The target is the Zinc-or iron-chelating protein from Bacteroidota, and the binder is a minibinder of 66 residues.

Target sequence: MGDSTNICLSCGCCCDGTMIGFVQLDPEELPVLRDLVDVENGNGEGFLLHPCKKFCDGCTIYSRRPKQCALFKCELLKSVEQKELDFDSAVEIVDELKQRRITIEEKLALLQIELPFQSFYFKMVGLKNLFQKSEPASLTQDHMALKSDLEQLDSLLSKRFGVPIL

Starting binder, the first current lead: SKKEEQVSTAYNYLLELSRLVSPDDPEFQSIQREAAEFRNSPVSPGDVGRAERILWEIVKKIRENQ

A model of the two together, with the target as the first chain:
Amino acid sequence: MGDSTNICLSCGCCCDGTMIGFVQLDPEELPVLRDLVDVENGNGEGFLLHPCKKFCDGCTIYSRRPKQCALFKCELLKSVEQKELDFDSAVEIVDELKQRRITIEEKLALLQIELPFQSFYFKMVGLKNLFQKSEPASLTQDHMALKSDLEQLDSLLSKRFGVPIL
Amino acid sequence: SKKEEQVSTAYNYLLELSRLVSPDDPEFQSIQREAAEFRNSPVSPGDVGRAERILWEIVKKIRENQ
């Protein structure tokens, strides 16, 4: 594994559900994967929902990752692999993403907003929907600040990771 | 309730999708059927995963048509 794979091991934002909610698993892998991860069944297919339980400060099954986990490359990873972005700069962008998630999670808790999704990514899809349904005059200053945080997160995900919220 | 909010989120994005595609689009019709089946099913432990998968299909289709 090269230095570009090291950024993903320290990043974790796919595996912890920050920027994707699940991966669809290949049917040929399911017998083995049912012994390694929690496989969610749906419509005759298998899914690994994020946050993944095998992520703990890095993927604990990295050499045995599902094909779809191994094949996924966000735009940040691609930039590092193409040497268009150095490793230390990529770490700073990952840290920014993590800090923006923490800020949003803290505001959600303070405002007592509960979103009925498992992954942070789909919680943000739900949050965006709540703001789209809300009358602008009904938003408090604190809700407007949270909406701005969501918009900045979406910009970061779109421009640096290639995974817009919607 | 949790399921009501999941359904509401899916249906609001499904409405957005309906403005981008033909009502006869077979993928759109398939997503509509899946969302309706989810709405009409009893509450179950798998609801959060099912809601996320339905939303993913809607989001993907919206992006393909923007």

Everything said here about structures and about how edits fare is a likely but unverified prediction, computed with a structural model and not measured.

Q: The first candidate makes two edits to the starting binder: E to D at position 16, on helix 1, and D to S at position 47, at the start of helix 3. What do they do to predicted binding?

A: Together they are expected to hurt badly, so the current lead stays as it was. In the lead, neither binder residue has a steady contact with the target. With the edits, the model no longer settles on a reliable placement. The contacts offer no explanation, and the pair cannot be split into separate effects.

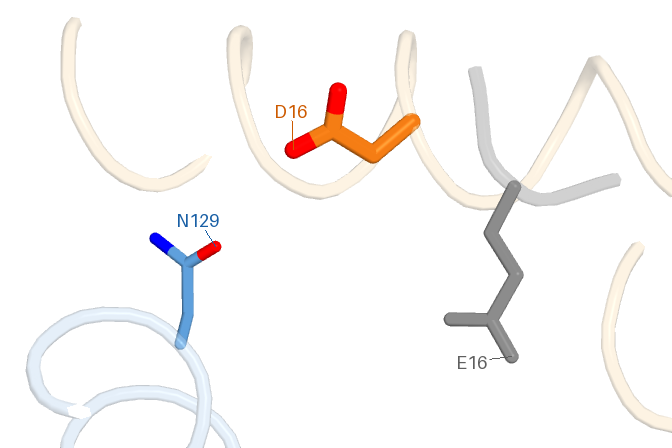
Close-up of E to D at position 16, with the variant laid onto the earlier design's pose: old side chain gray, new one orange, the target's N129 blue. Throughout, dashed lines are the polar contacts of just the one model drawn; the text follows the consensus of the predictions, so the two can differ.

Q: Next, a candidate combines L to Y at position 15 and E to D at position 16, both on helix 1, with S to P at position 22, in the loop after it. Better or worse than the current lead?

A: Much worse is the expectation, and none of the three edits is kept. All three binder positions lack steady target contacts in the lead, and the edited version has no dependable pose to read. Proline stiffens a backbone, so the loop may be disturbed, but that is only an inference; the contacts themselves are silent.

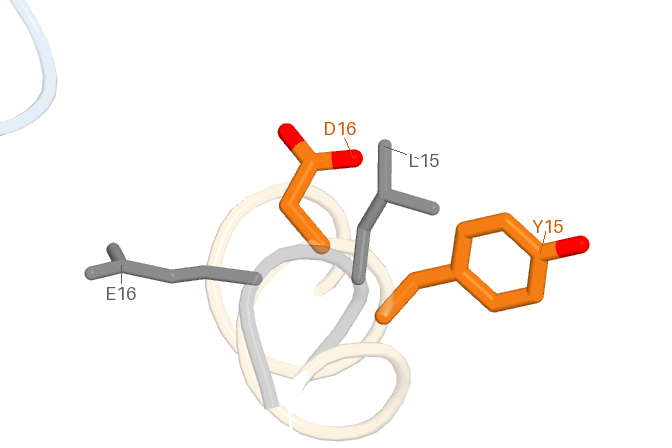
Close-up of E to D at position 16 and L to Y at position 15, with the variant laid onto the earlier design's pose; no target residue is close enough to be drawn.

Q: On helix 3, E becomes S at position 52 and W becomes E at position 56. How does this candidate fare?

A: It is expected to hurt binding severely, and the lead is unchanged. Binder E52 touches the target's F117 and F122 and hydrogen-bonds to the backbone of target Q118 and S119, while binder W56 lies against target F22 and F122. The model gives no trustworthy placement once both are replaced. A likely reason is that position 56 now sets a negative charge beside two aromatic rings, though the loss of E52 may matter as much.

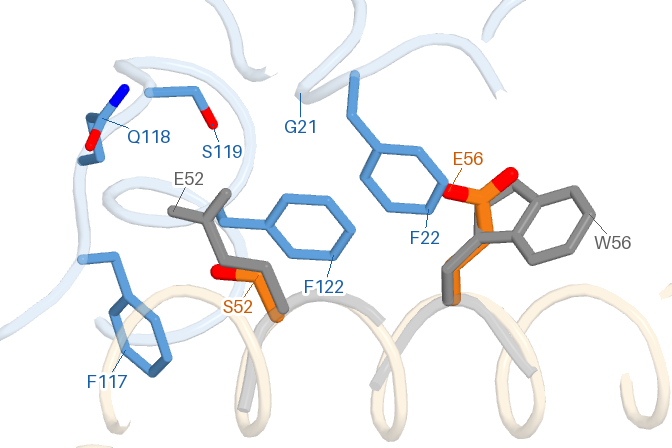
Close-up of E to S at position 52 and W to E at position 56, with the variant laid onto the earlier design's pose, near the target's G21, F22, F117, Q118, S119 and F122.

Q: What if E becomes L at position 34, on helix 2, and E becomes D at position 52, on helix 3?

A: Again the predicted effect is a large loss, and neither edit is carried forward. Before the change, binder E34 hydrogen-bonds to target N43, and E52 holds F117, F122 and the backbone of Q118 and S119 on the target. Afterward the interface cannot be read with confidence. D keeps the negative charge but is shorter than E, so it may not reach as well; L at position 34 could also contribute.

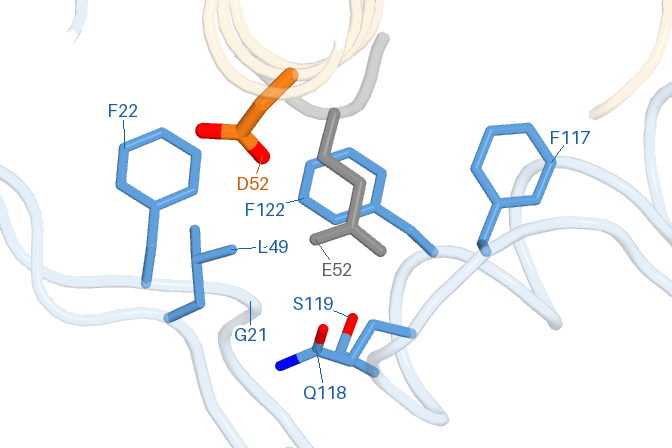
Close-up of E to D at position 52, with the variant laid onto the earlier design's pose, near the target's G21, F22, L49, F117, Q118, S119 and F122.

Q: A candidate puts L in place of Y at position 13, on helix 1, and L in place of V at position 59, on helix 3. Which way does it go?

A: Neither way to any real extent: it is expected to leave binding about the same, so the lead stands. Binder Y13 gives up its hydrogen bonds to the backbone of target V125 and N129, but L13 still meets V125 and N129 and adds F117. L59 keeps target L166 and gains V125. The whole pose shifts, with some contacts to target P116 lost and a salt bridge from binder K3 to target E40 gained. Greasy contact may offset the lost hydrogen bonds.

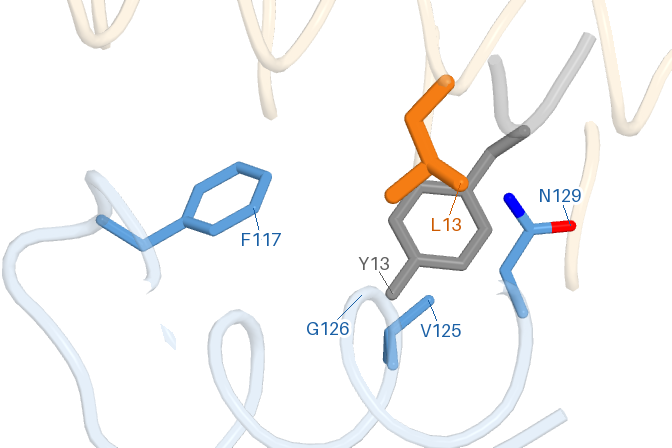
Close-up of Y to L at position 13, with the old binder laid onto the new pose, near the target's F117, V125, G126 and N129.

Q: Two edits on helix 1 come together: E to A at position 5 and N to H at position 12. What is the outcome?

A: This pair is expected to hurt a great deal, and the lead keeps E5 and N12. In that lead, E5 rests on the target's P116, and N12 both touches and hydrogen-bonds to target N129. No reliable pose follows the edits. A is much smaller than E and probably gives up contact with P116, but the data do not show which edit does the harm.

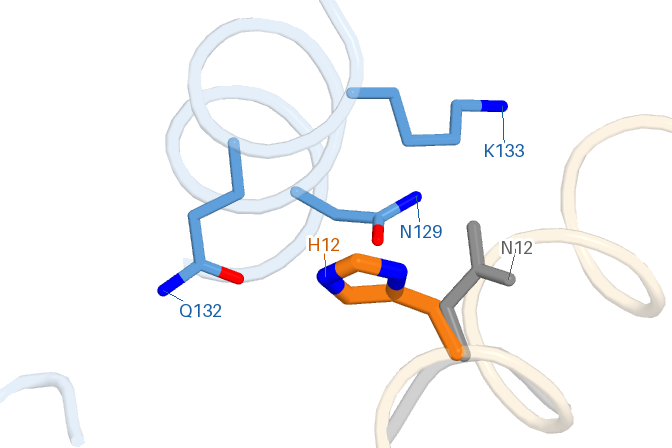
Close-up of N to H at position 12, with the variant laid onto the earlier design's pose, near the target's N129, Q132 and K133.

Q: Now S becomes H at position 8, on helix 1, and R becomes Q at position 53, on helix 3. Does the candidate gain or lose?

A: It loses heavily, by prediction, and the lead does not change. Binder S8 had a hydrogen bond to target K133; R53 had lain along the target's F22 and F47. The edited complex has no placement firm enough to compare. One plausible cause is that Q lacks the positive charge and the length of R, although H at position 8 is not cleared.

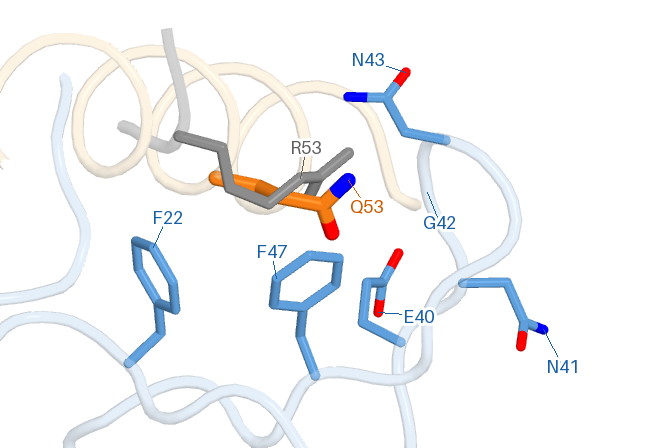
Close-up of R to Q at position 53, near the target's F22, E40, N41, G42, N43 and F47.

Q: Position 53 changes again, this time from R to Y, alongside Q to I at position 6, on helix 1. What happens?

A: Binding is expected to suffer greatly, even though a pose can be read this time, and both edits are dropped. Binder Y53 still covers target F22 and F47 and adds a hydrogen bond to target E45. I6 still touches P116 and F117 but, being nonpolar, loses the hydrogen bond to the backbone of P116. Elsewhere the binder's E34 loses its bond to target N43, and E52 its bond to the backbone of S119. These polar losses may outweigh what Y53 gains.

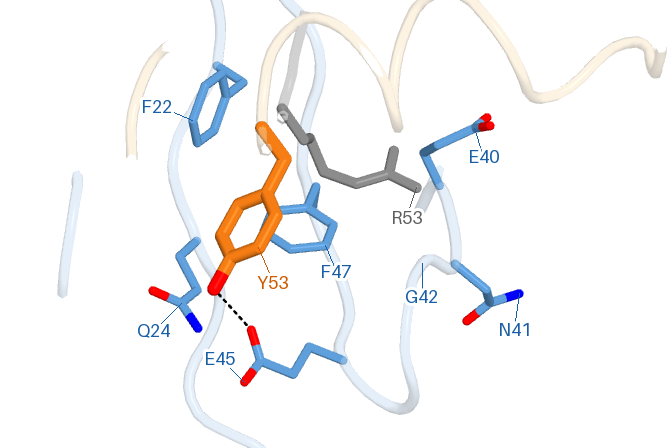
Close-up of R to Y at position 53, near the target's F22, Q24, E40, N41, G42, E45 and F47.

Q: A triple candidate has E to D at position 16, on helix 1, with V to I at position 48 and E to K at position 57, both on helix 3. How does it compare?

A: It is expected to help plainly, and D16, I48 and K57 all enter the current lead. Binder D16 now forms a hydrogen bond to target N129 and a salt bridge to target K133, where E16 had no steady contact. I48 meets P116 and F117 instead of F117 and Q118, and K57 touches nothing steadily. Opposite charges at D16 and K133 are a likely source of the gain, yet the same E to D edit sat in two failed candidates, so its benefit seems to depend on its companions.

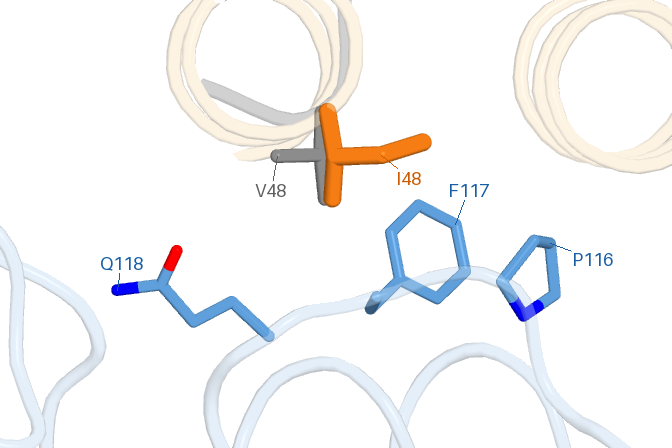
Close-up of V to I at position 48, near the target's P116, F117 and Q118.

Q: From this new lead, Y becomes H at position 13, on helix 1, and R becomes F at position 63, near the end of helix 3. Is that a good trade?

A: No: a large loss is predicted, and the lead retains Y13 and R63. There, Y13 lies against the target's P116, F117, G126 and N129, while R63 hydrogen-bonds to target Y121 and to the backbone of P164. The model finds no dependable arrangement for the edited binder. F has no side-chain group for those hydrogen bonds, which may be the cause, but H13 came with it.

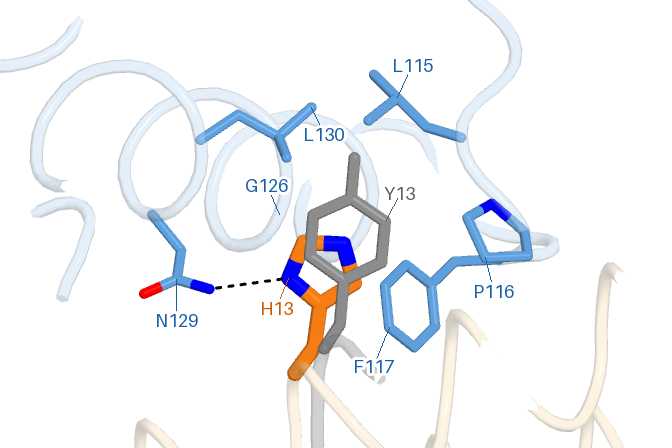
Close-up of Y to H at position 13, near the target's L115, P116, F117, G126, N129 and L130.

Q: The next candidate pairs E to S at position 52, on helix 3, with Q to K at position 66, the binder's final residue. Where does it land?

A: Far below the current lead, on prediction, so nothing is adopted. Binder Q66 only grazes target L166, whereas E52 contacts F117, Q118 and F122 and bonds to the backbone of Q118 and S119. With both edits, the placement becomes unreliable. S is uncharged and too short to replace E fully, which makes position 52 the likelier culprit without proving it.

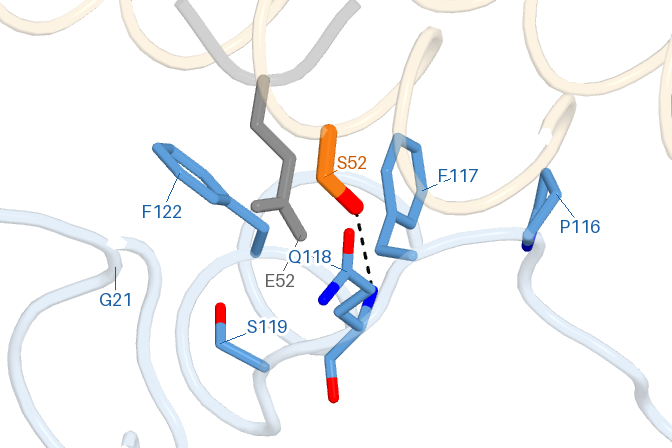
Close-up of E to S at position 52, near the target's G21, P116, F117, Q118, S119 and F122.

Q: Position 13 goes from Y to T and position 59, on helix 3, from V to I. What is the effect?

A: The two are expected to help clearly, and T13 and I59 join the lead. T13 touches only target F117, having lost P116, G126 and N129. I59 goes the other way: V59 met V125 alone, and I59 meets F122, V125 and L166. The larger nonpolar side chain at 59 probably accounts for some of the gain, but no candidate tests it alone.

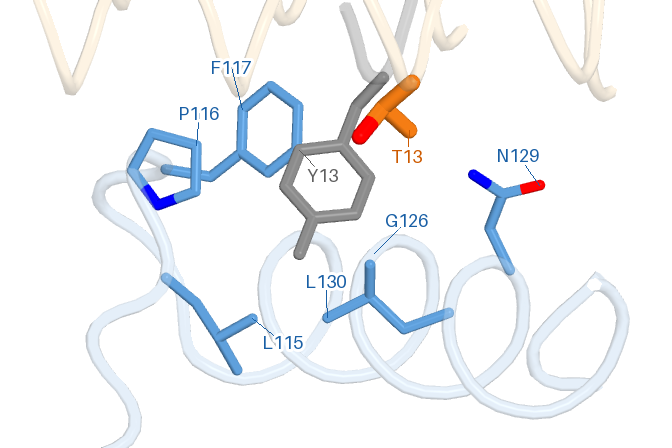
Close-up of Y to T at position 13, near the target's L115, P116, F117, G126, N129 and L130.

Q: Three edits follow: T to V at position 13, E to F at position 52 and R to M at position 53. Does a greasier surface improve the binder?

A: Not here; the candidate is expected to hurt binding badly, and the lead is left alone. In it, binder E52 bonds to the backbone of target Q118 and S119, and R53 forms a salt bridge with target E40 while covering F22 and F47. The edited pose is too uncertain to interpret. F and M carry no charge and cannot replace those polar links, a probable reason that leaves the role of V13 open.

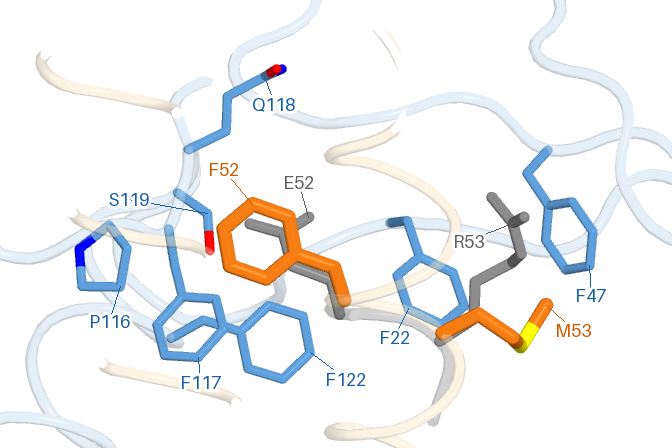
Close-up of E to F at position 52 and R to M at position 53, with the variant laid onto the earlier design's pose, near the target's F22, F47, P116, F117, Q118, S119 and F122.

Q: Q becomes N at position 6, on helix 1, and I becomes T at position 62, on helix 3. What changes?

A: Very little: binding is expected to stay about level, and the lead keeps Q6 and I62. N6 still touches target P116, as Q6 did. I62 had only a faint contact with target L166, and T62 has none, while the binder's L20 picks up L166. Q and N are both polar and uncharged, which fits the small effect.

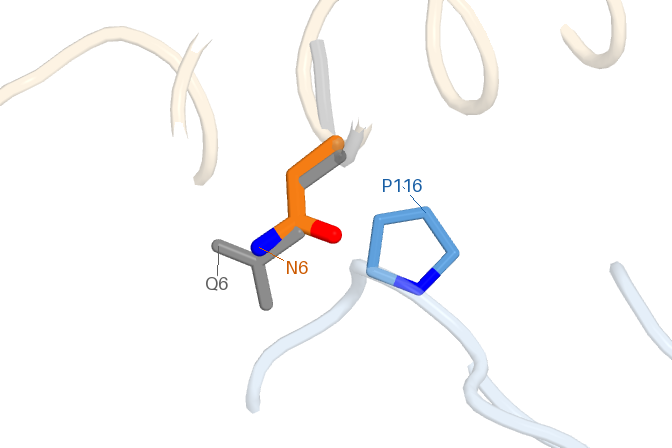
Close-up of Q to N at position 6, near the target's P116.

Q: Helix 3 takes three edits at once: E to L at position 52, R to S at position 53 and L to I at position 55. What does the model predict?

A: A severe loss, so all three are discarded. The pose shifts: binder L52 moves to target F22, F47 and L49, leaving the backbone of Q118 and S119 unbonded. S53 bonds to target N43 but loses the salt bridge to E40, and I55 keeps only F22 where L55 had met F117, F122 and V125. Binder D16 also loses its contact with target K133. Removing both charges, at 52 and 53, probably weakens the anchoring, though I55 may share the blame.

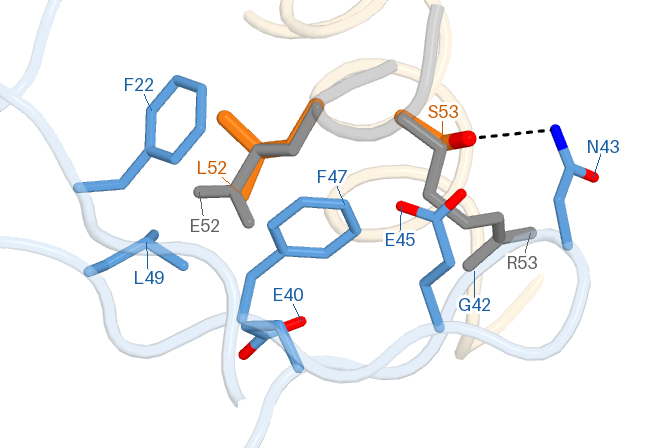
Close-up of E to L at position 52 and R to S at position 53, with the old binder laid onto the new pose, near the target's F22, E40, G42, N43, E45, F47 and L49.

Q: T becomes E at position 9, on helix 1, and D becomes S at position 47, at the start of helix 3. Help or harm?

A: The candidate is expected to help plainly, and E9 and S47 are carried forward. E9 rests on target P116 just as T9 did, and S47 makes no steady contact. Binder Q6 gains a hydrogen bond to the backbone of P116, while I48 lets go of P116. These small exchanges do not fully explain the gain. D to S at 47 also appeared in the failed first candidate, so its value seems to depend on context.

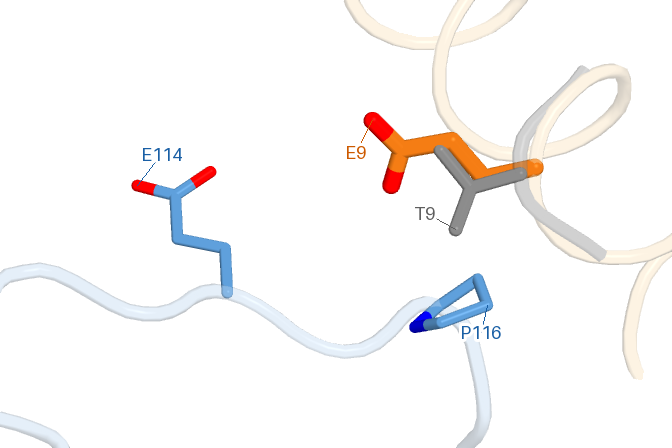
Close-up of T to E at position 9, near the target's E114 and P116.

Q: Another helix 3 triple has R to N at position 53, W to Y at position 56 and R to F at position 63. How does it do?

A: Badly: it is expected to cost a great deal, and the lead holds on to R53, W56 and R63. Those binder residues supply the salt bridge to target E40, contact with F22 and F122, and hydrogen bonds to Y121 and the backbone of P164. The model cannot place the edited binder with confidence. Two positive charges vanish together, a plausible cause, but the smaller ring at position 56 cannot be judged separately.

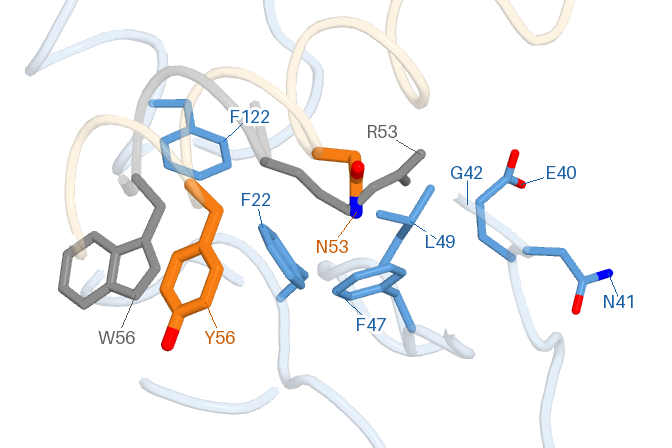
Close-up of R to N at position 53 and W to Y at position 56, near the target's F22, E40, N41, G42, F47, L49 and F122.

Q: D becomes N at position 16, on helix 1, and I becomes R at position 62, on helix 3. Does losing the acid matter?

A: Apparently not much in this pairing, which is expected to make almost no difference; the lead stays put. N16 keeps the hydrogen bond to target N129 and the contact with K133, but, being uncharged, has no salt bridge. R62 touches nothing steadily. Binder T13 gains N129 and L20 gains L166, which may make up for the loss.

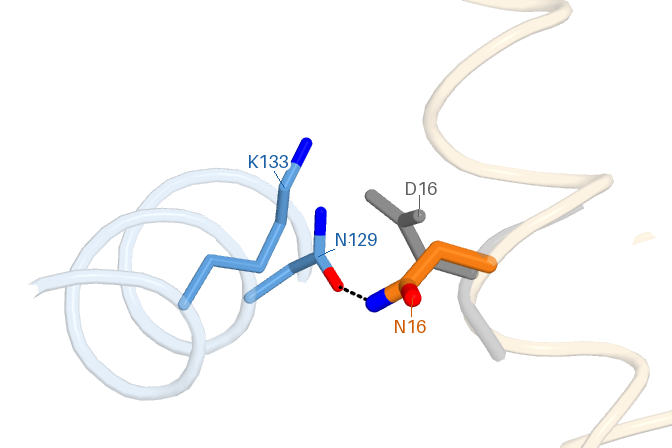
Close-up of D to N at position 16, near the target's N129 and K133.

Q: D to N at position 16 returns, now with E to G at position 52. What is the result?

A: Predicted binding drops sharply, and neither edit is accepted. N16 still hydrogen-bonds to target N129. G52 merely grazes target F22, F117 and F122, and the bonds to the backbone of Q118 and S119 are gone. Binder Q6 also loses P116. Since N16 was nearly neutral beside R62, G52 is the stronger suspect: glycine has no side chain to do the work of E.

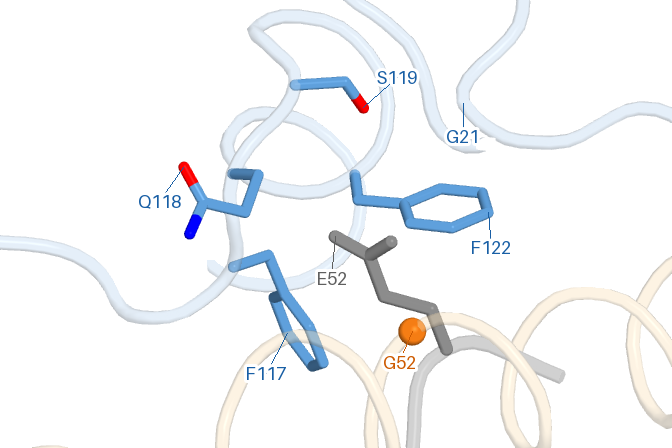
Close-up of E to G at position 52, near the target's G21, F117, Q118, S119 and F122.

The best design overall is therefore the lead set by T9E and D47S, which also carries Y13T, E16D, V48I, E57K and V59I. It is predicted to be far better than the starting binder.

Best design: SKKEEQVSEAYNTLLDLSRLVSPDDPEFQSIQREAAEFRNSPVSPGSIGRAERILWKIIKKIRENQ

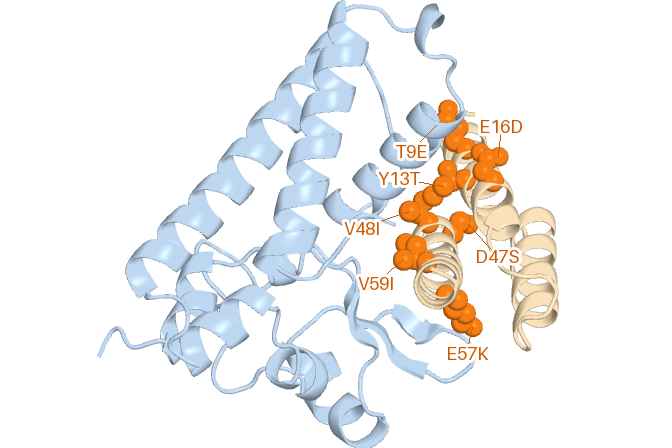
The whole final complex, target pale blue and binder pale orange, with the side chains that differ from the start as orange spheres.

What does this target want from a binder? The predictions favor a helix 3 that mixes charged and greasy side chains. At position 52 they favor E, long and acidic, against target F117, F122 and the backbone of Q118 and S119; S, D, F, L and G all appear in poor candidates, always with other edits. At 53 they favor R, near target F22, F47 and E40; Q, Y, M, S and N all fare badly in combination. W at 56 suits target F22 and F122, and R at 63 suits Y121 and P164, though their replacements were never tested alone. L at 55 and I at 59 give nonpolar cover around F122 and V125.

Helix 1 looks more forgiving in places. Position 13 accepts L with little change and T in an improved pair, while H and V appear only in failures with other suspects. A polar Q or N at 6 suits P116, and D or N at 16 can reach N129, with D adding a salt bridge to K133. What the predictions advise against is stripping the charges from 52 and 53 or placing an acid at 56. They also suggest judging edits in context, since E16D and D47S fail together in the starting binder yet both belong to the best design.